A phenylalanine at the end of a helix, closely followed by a second in the next loop, marked the binding site on this target, an ATPase from Eubacteriales (possibly just one domain of it). The binder was a 126-residue nanobody, numbered here sequentially along its chain. Every structure and binding outcome below was computed, and none was measured.

Target sequence: MKVRKRDGSLQSFDIDKIKLTLERVSDSLNMPFTGSDLRILTKVIEEEVLKTSKEVIDSGEIHKIVVDTLVKFNFKQIAEAYDNFK

Starting nanobody: EVQLLESGGGLVQAGDSLRLSCAASGRTSSIIAMGWFRQAPGKEREFVAAIITRVDETYYADSVKGRFTISRDNAKNTVYLQMNSLKPEDTAIYYCAAARNIRVAGLYRPSGYKYWGQGTQVTVSS

Computed backbone of the complex, before any changes:
Amino acid sequence: MKVRKRDGSLQSFDIDKIKLTLERVSDSLNMPFTGSDLRILTKVIEEEVLKTSKEVIDSGEIHKIVVDTLVKFNFKQIAEAYDNFK
Amino acid sequence: EVQLLESGGGLVQAGDSLRLSCAASGRTSSIIAMGWFRQAPGKEREFVAAIITRVDETYYADSVKGRFTISRDNAKNTVYLQMNSLKPEDTAIYYCAAARNIRVAGLYRPSGYKYWGQGTQVTVSS
């Protein structure tokens, strides 16, 4: 699966990049995830991305999946921060 | 809203197996977790098992590990509790619960779940 970036470039989908961004955002708020919460968040996000069955997915669609997943797991403040993160 | 309906309870002997079902209806598309709790007479409602519906990740109380299995059907709005090697101390009203929003630590507590069934009685005779 490839990710289409905003500039049109393609990169391989890499869940570890999302995990690092989640950690960076939560740390900036002084709200670090527990290991269990982070593991489940990344597992659900990866499953939601793979369920699209797309060869190429837009980075904006992944961003929405991440924000929605954070809300579902009661990380609303981190979801807001992630939504504003570039 | 979400409505939960448990079924499959009954009277069995120690060592028997029993399978509980919980059918979710209504606005079920946003349910992220479902679980089973039980309450024996004179005790508080205690955690039994839970499942994260998007990935079928399962969680169990130590007292039931290896004996009970939570699972979900292909329709993804019904969960089951397979109870094997039943003991008299498993006697309780079993409640199905569901949440649209929940953290992992919240899976283990009744307060983590917004929606509840009315319960089904399981009685295990010695």

That phenylalanine, the target's F73, lay against binder I32 in CDR1 and I52 in CDR2. The rest of CDR2 faced the target helix running from S36 to E48, while CDR3 reached from the start of that helix to the backbone around K72 and N74. Each step mutated the template, meaning the best design so far, and was compared with it.

Once N101H was made in CDR3, the binder was predicted to grip the target about as tightly as the template did. The asparagine had hydrogen-bonded to target N74 and the backbone of V71, and rested against K72. Histidine simply leaned on V71 and K72, so its packing may have offset the lost bonds. The template kept N101.

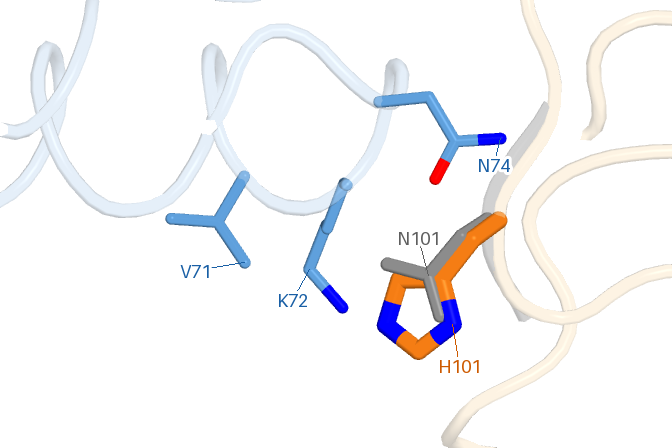
N101H beside target V71, K72 and N74, with the old side chain gray, the new one orange and target residues blue. Each close-up shows one of several predicted models, with close polar atoms joined by dashes; only those that persist from model to model count as bonds in the text.

The I102K/R103A variant showed greatly reduced predicted binding, and the template stayed as it was. In CDR3, I102 had formed a backbone-to-backbone hydrogen bond with target K72, while R103 had bonded to the backbone of N74 and lain against F75. The variant could not be placed reliably. Alanine lacks arginine's reach, and the new lysine may have been repelled by K72, but the effects were not separated.

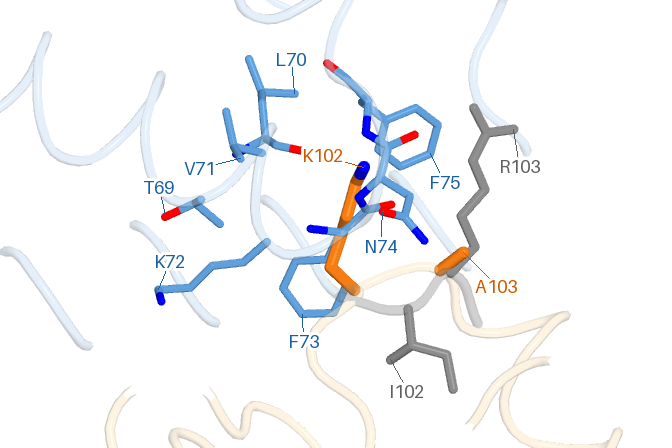
I102K and R103A, overlaid on the earlier pose, near target K72, F73, N74 and F75.

Put simply, I32Q with R54K made the modelled binder stick much less tightly, and both were dropped. I32 had covered target K72 and F73, and R54 had touched V44 and formed a salt bridge with E48. No dependable pose emerged. Lysine preserved the charge, so a polar glutamine beside the F73 ring seemed the likelier problem, though neither was tested alone.

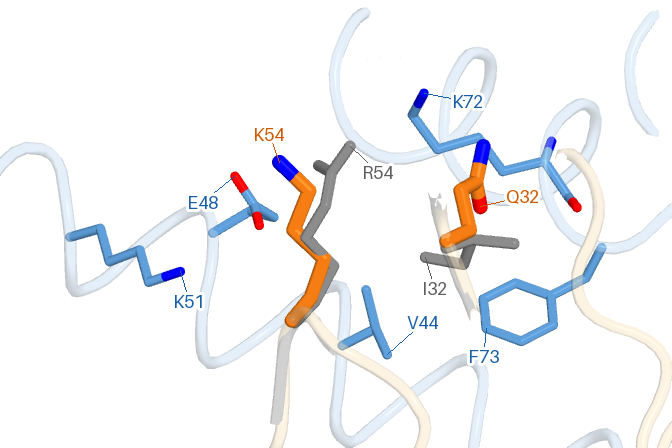
I32Q and R54K, overlaid on the earlier pose, near target V44, E48, K72 and F73.

With E57P and N101G in place, predicted engagement of the target was far worse than the template's, and the pair was discarded. E57, in CDR2, had formed salt bridges with target R39 and K43 and rested on I40. Proline removed that charge, while glycine removed the side chain facing V71 and K72. Either could also have disturbed its loop, and the binding geometry became uncertain.

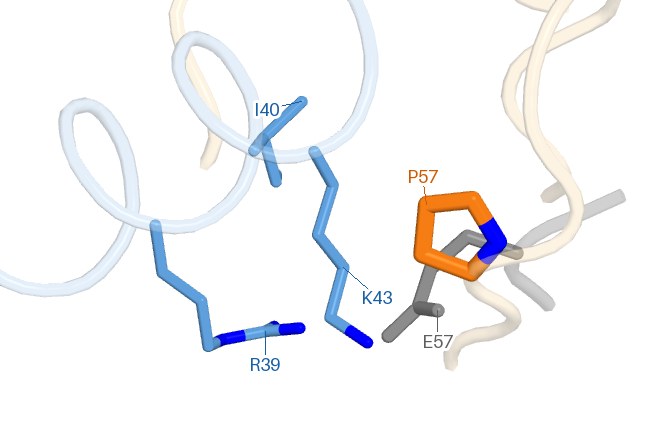
E57P near target R39, I40 and K43.

Once V55W and R103V were made, the binder was expected to hold the target far more loosely, so the template was retained. V55 had nestled among target K43, V44 and E47, where tryptophan may have been too bulky. Valine at 103 probably could not span N74 and F75 as arginine had. With no trustworthy pose, both explanations remained guesses.

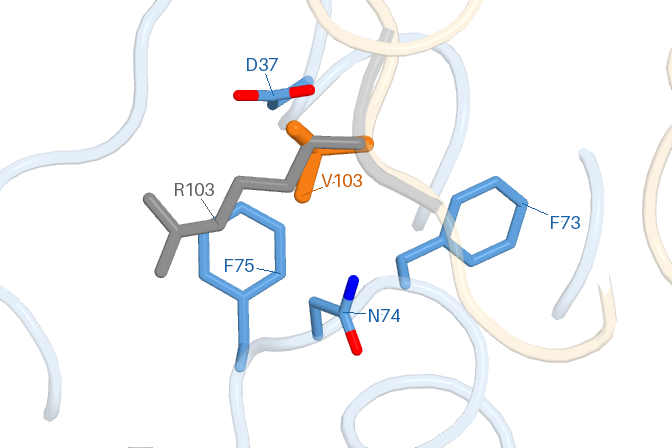
R103V, overlaid on the earlier pose, near target D37, F73, N74 and F75.

The V55I variant showed essentially unchanged binding in the prediction. Isoleucine met the same target residues, K43, V44 and E47, suggesting room for one more carbon. Elsewhere, binder V104 lost its contacts with S36 and D37, including a hydrogen bond, without an evident net cost. The template kept V55.

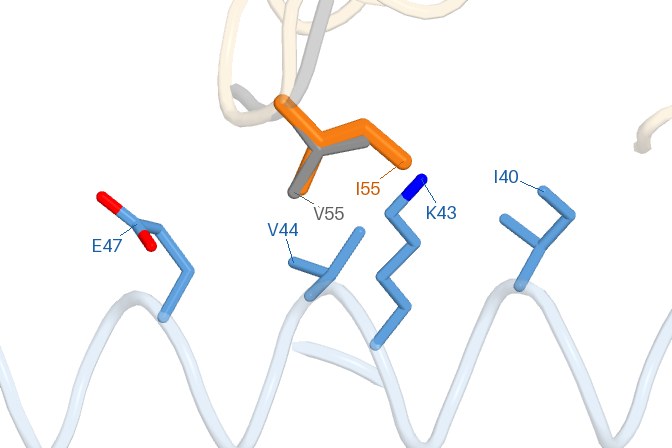
V55I against target I40, K43, V44 and E47.

Put simply, E57V with I102Y left the binder predicted to stick far less tightly, and neither was kept. Valine could not reproduce the salt bridges to target R39 and K43, and a large ring at 102 may have crowded the backbone pairing with K72. The complex was too uncertain to show which mattered.

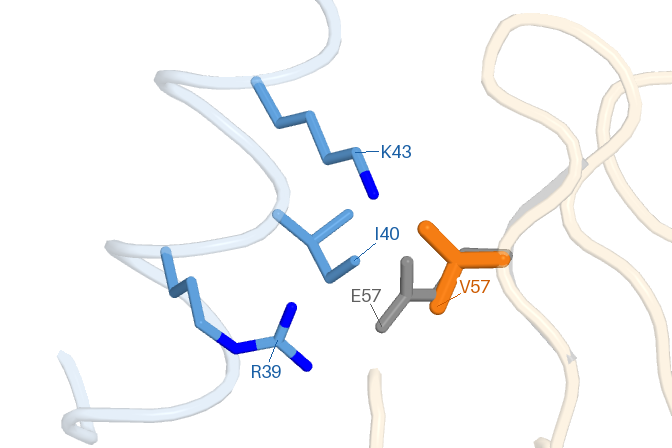
E57V, overlaid on the earlier pose, near target R39, I40 and K43.

With R54A and I102V in place, the target was predicted to be engaged better, and this variant became the template. Alanine kept the contact with target V44 but gave up the E48 salt bridge. It also removed a positive charge close to K72, and that relief may have outweighed the loss. V102 only grazed K72, F73 and N74, where I102 had made a backbone hydrogen bond. Neither mutation could be credited separately.

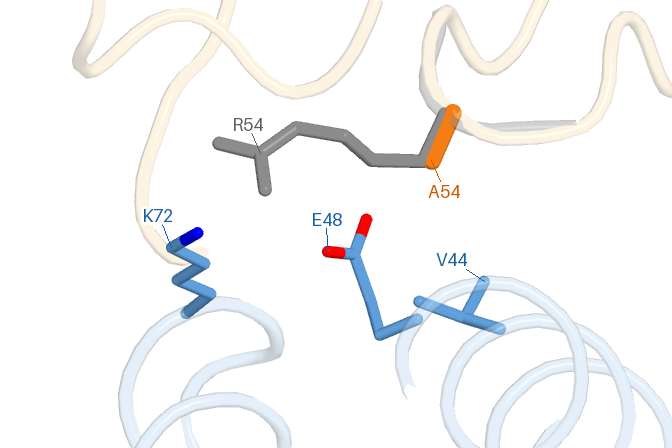
R54A near target V44, E48 and K72.

Once R103Y was made, the binder's computed grip was far looser than the template's, and R103 was retained. Arginine had both hydrogen-bonded to the target's N74 backbone and lain along F75, whereas the tyrosine variant found no convincing pose. This single mutation suggested that an aromatic ring could not stand in for a long, flexible, positively charged hydrogen-bond donor.

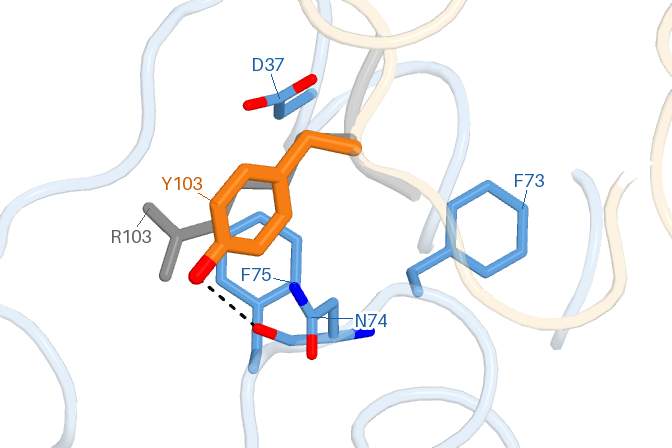
R103Y near target D37, F73, N74 and F75.

The I52M/V102Y variant showed sharply reduced predicted binding and was set aside. Binder I52 had been wedged against target I40 and F73, a hydrophobic patch that flexible methionine might fill less snugly. Tyrosine at 102 again put bulk where the template only brushed K72 to N74. No reliable pose was available to distinguish the two.

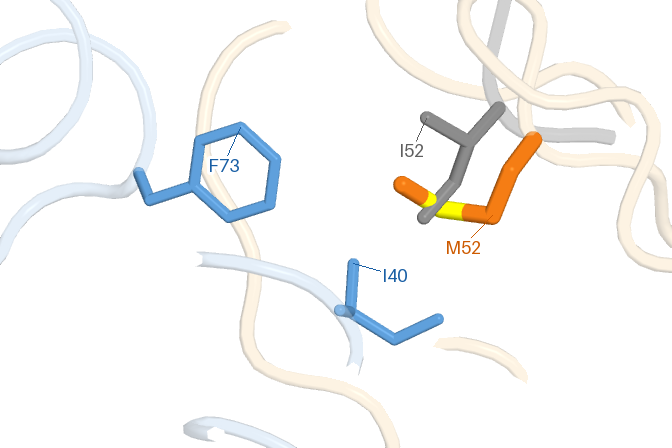
I52M near target I40 and F73.

Put simply, V55G made the modelled binder stick much less tightly, so V55 stayed. Glycine left no side chain to meet target K43, V44 and E47, and the binder's position became ill-defined. Since isoleucine had been tolerated, the site appeared to need a modest hydrophobic group, although added loop flexibility may also have hurt.

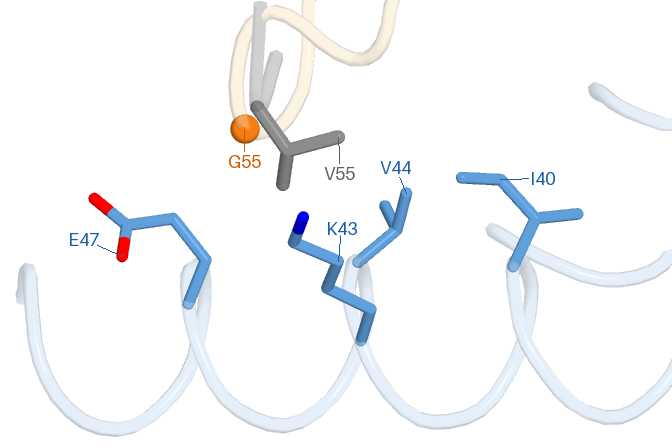
V55G, overlaid on the earlier pose, near target I40, K43, V44 and E47.

With E57D and A105S in place, predicted engagement was far worse, and the template was unchanged. Aspartate kept both salt bridges, to target R39 and K43, still touched I40, and added packing on K43. CDR3 position 105 made no lasting target contact as either alanine or serine. The contacts did not explain the drop.

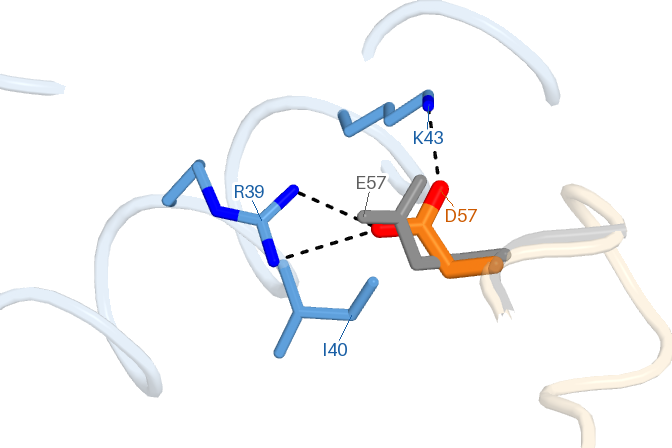
E57D beside target R39, I40 and K43.

Once R100L was made in CDR3, the binder was predicted to grip more tightly, and this variant became the template. Both arginine and leucine only skimmed target K72, so direct contacts did not account for the gain. Removing a positive charge near that lysine, or steadying the loop, were possible reasons.

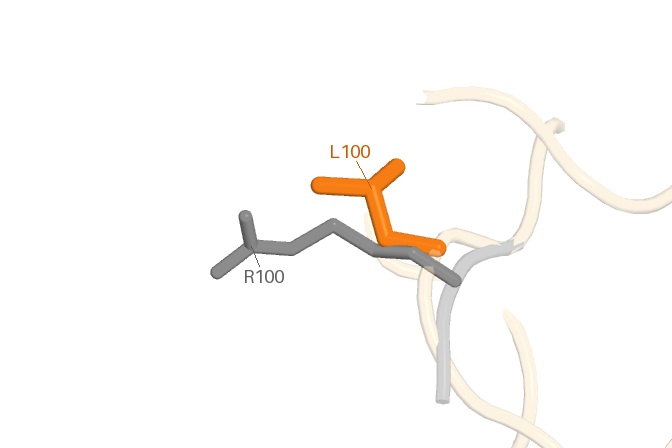
R100L, with no target residue close enough to be drawn.

The A54Y variant showed reduced binding in the prediction, and A54 was kept. Alanine had touched only target V44, while tyrosine also reached E48 and K72 and hydrogen-bonded to the latter. The extra contacts brought no benefit, perhaps because the ring partly shielded charged groups from water.

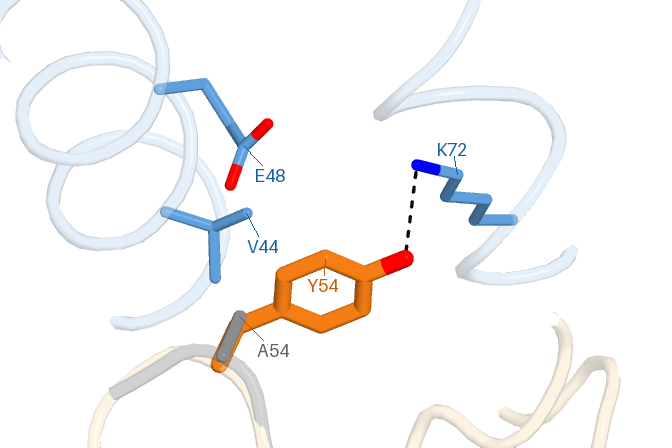
A54Y beside target V44, E48 and K72.

Put simply, I32S with V104I was expected to make the binder stick far less tightly, and both were rejected. Serine withdrew hydrophobic cover from target K72 and F73. V104 had fitted against S36, D37 and I40, with its backbone hydrogen-bonded to D37, and isoleucine may have overfilled that spot. Lacking a credible pose, neither could be singled out.

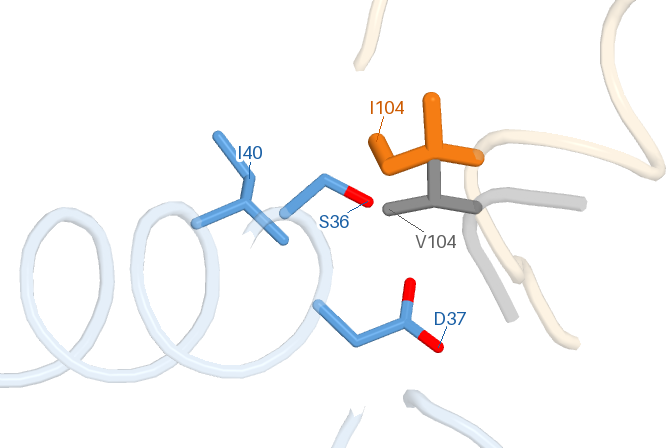
V104I near target S36, D37 and I40.

With I52F in place, the target was engaged worse in the model, so I52 remained. Phenylalanine still met target I40 and F73, but binder V104 lost its own contact with I40. The larger ring may have nudged CDR3 away from the residue they shared.

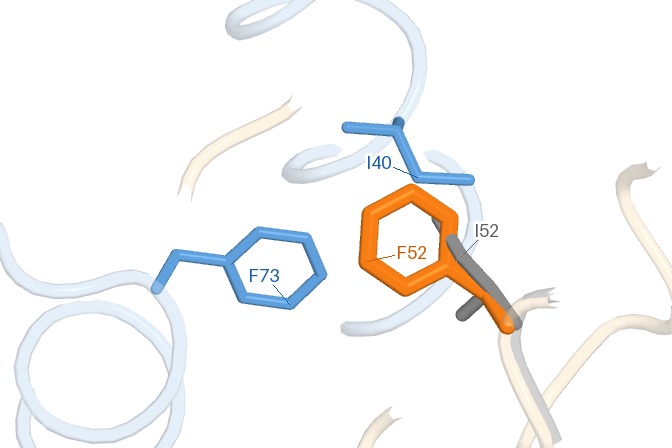
I52F against target I40 and F73.

Once I32L and V55I were made, the predicted grip was far looser, and the template stood. L32 still met target K72 and F73, I55 added I40, and CDR3 gained contacts with F73 and N74. However, binder I52 lost F73, A54 lost V44, and E57 lost I40, suggesting that CDR2 had shifted. V55I alone had been neutral on an earlier template, which cast suspicion on I32L or the combination.

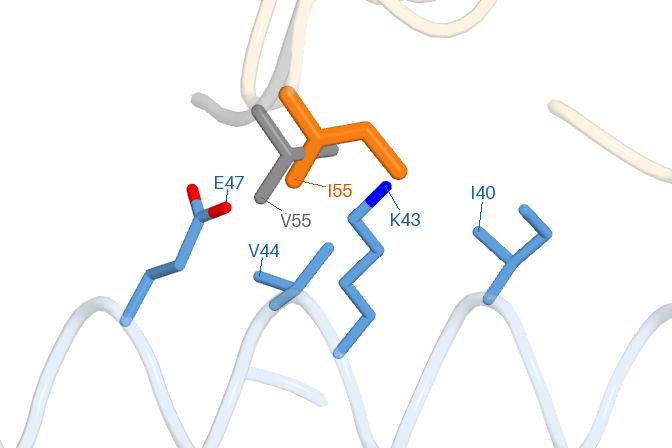
V55I beside target I40, K43, V44 and E47.

The best design overall carried R54A, R100L and I102V. It was predicted to bind far better than the starting nanobody, with moderate confidence in the modelled interface, where V102 made the backbone hydrogen bond to target K72.

Final sequence: EVQLLESGGGLVQAGDSLRLSCAASGRTSSIIAMGWFRQAPGKEREFVAAIITAVDETYYADSVKGRFTISRDNAKNTVYLQMNSLKPEDTAIYYCAAALNVRVAGLYRPSGYKYWGQGTQVTVSS

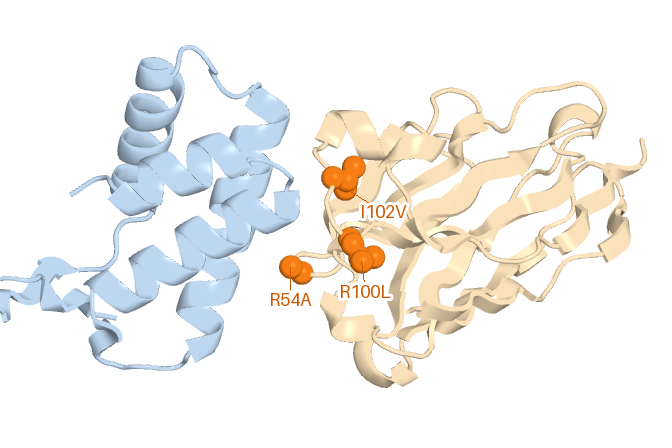
The final complex, with the target pale blue, the binder pale orange and the side chains that differ from the start as orange spheres.

The predictions favored compact, branched hydrophobic side chains on the binder: isoleucines at 32 and 52 around target F73, valine or isoleucine at 55 against K43, V44 and E47, and valine at 104 beside D37 and I40. They favored arginine at 103 for N74 and F75, and glutamate at 57 for R39 and K43, while 101 accepted asparagine or histidine. The support for 32, 57 and 104 came only from paired mutations. Near target K72, the preferred design had fewer positive charges, with alanine at 54, leucine at 100 and a small valine at 102. The mutations to avoid were aromatic rings at 52, 54 and 103, probably also at 55 and 102, and glycine at 55.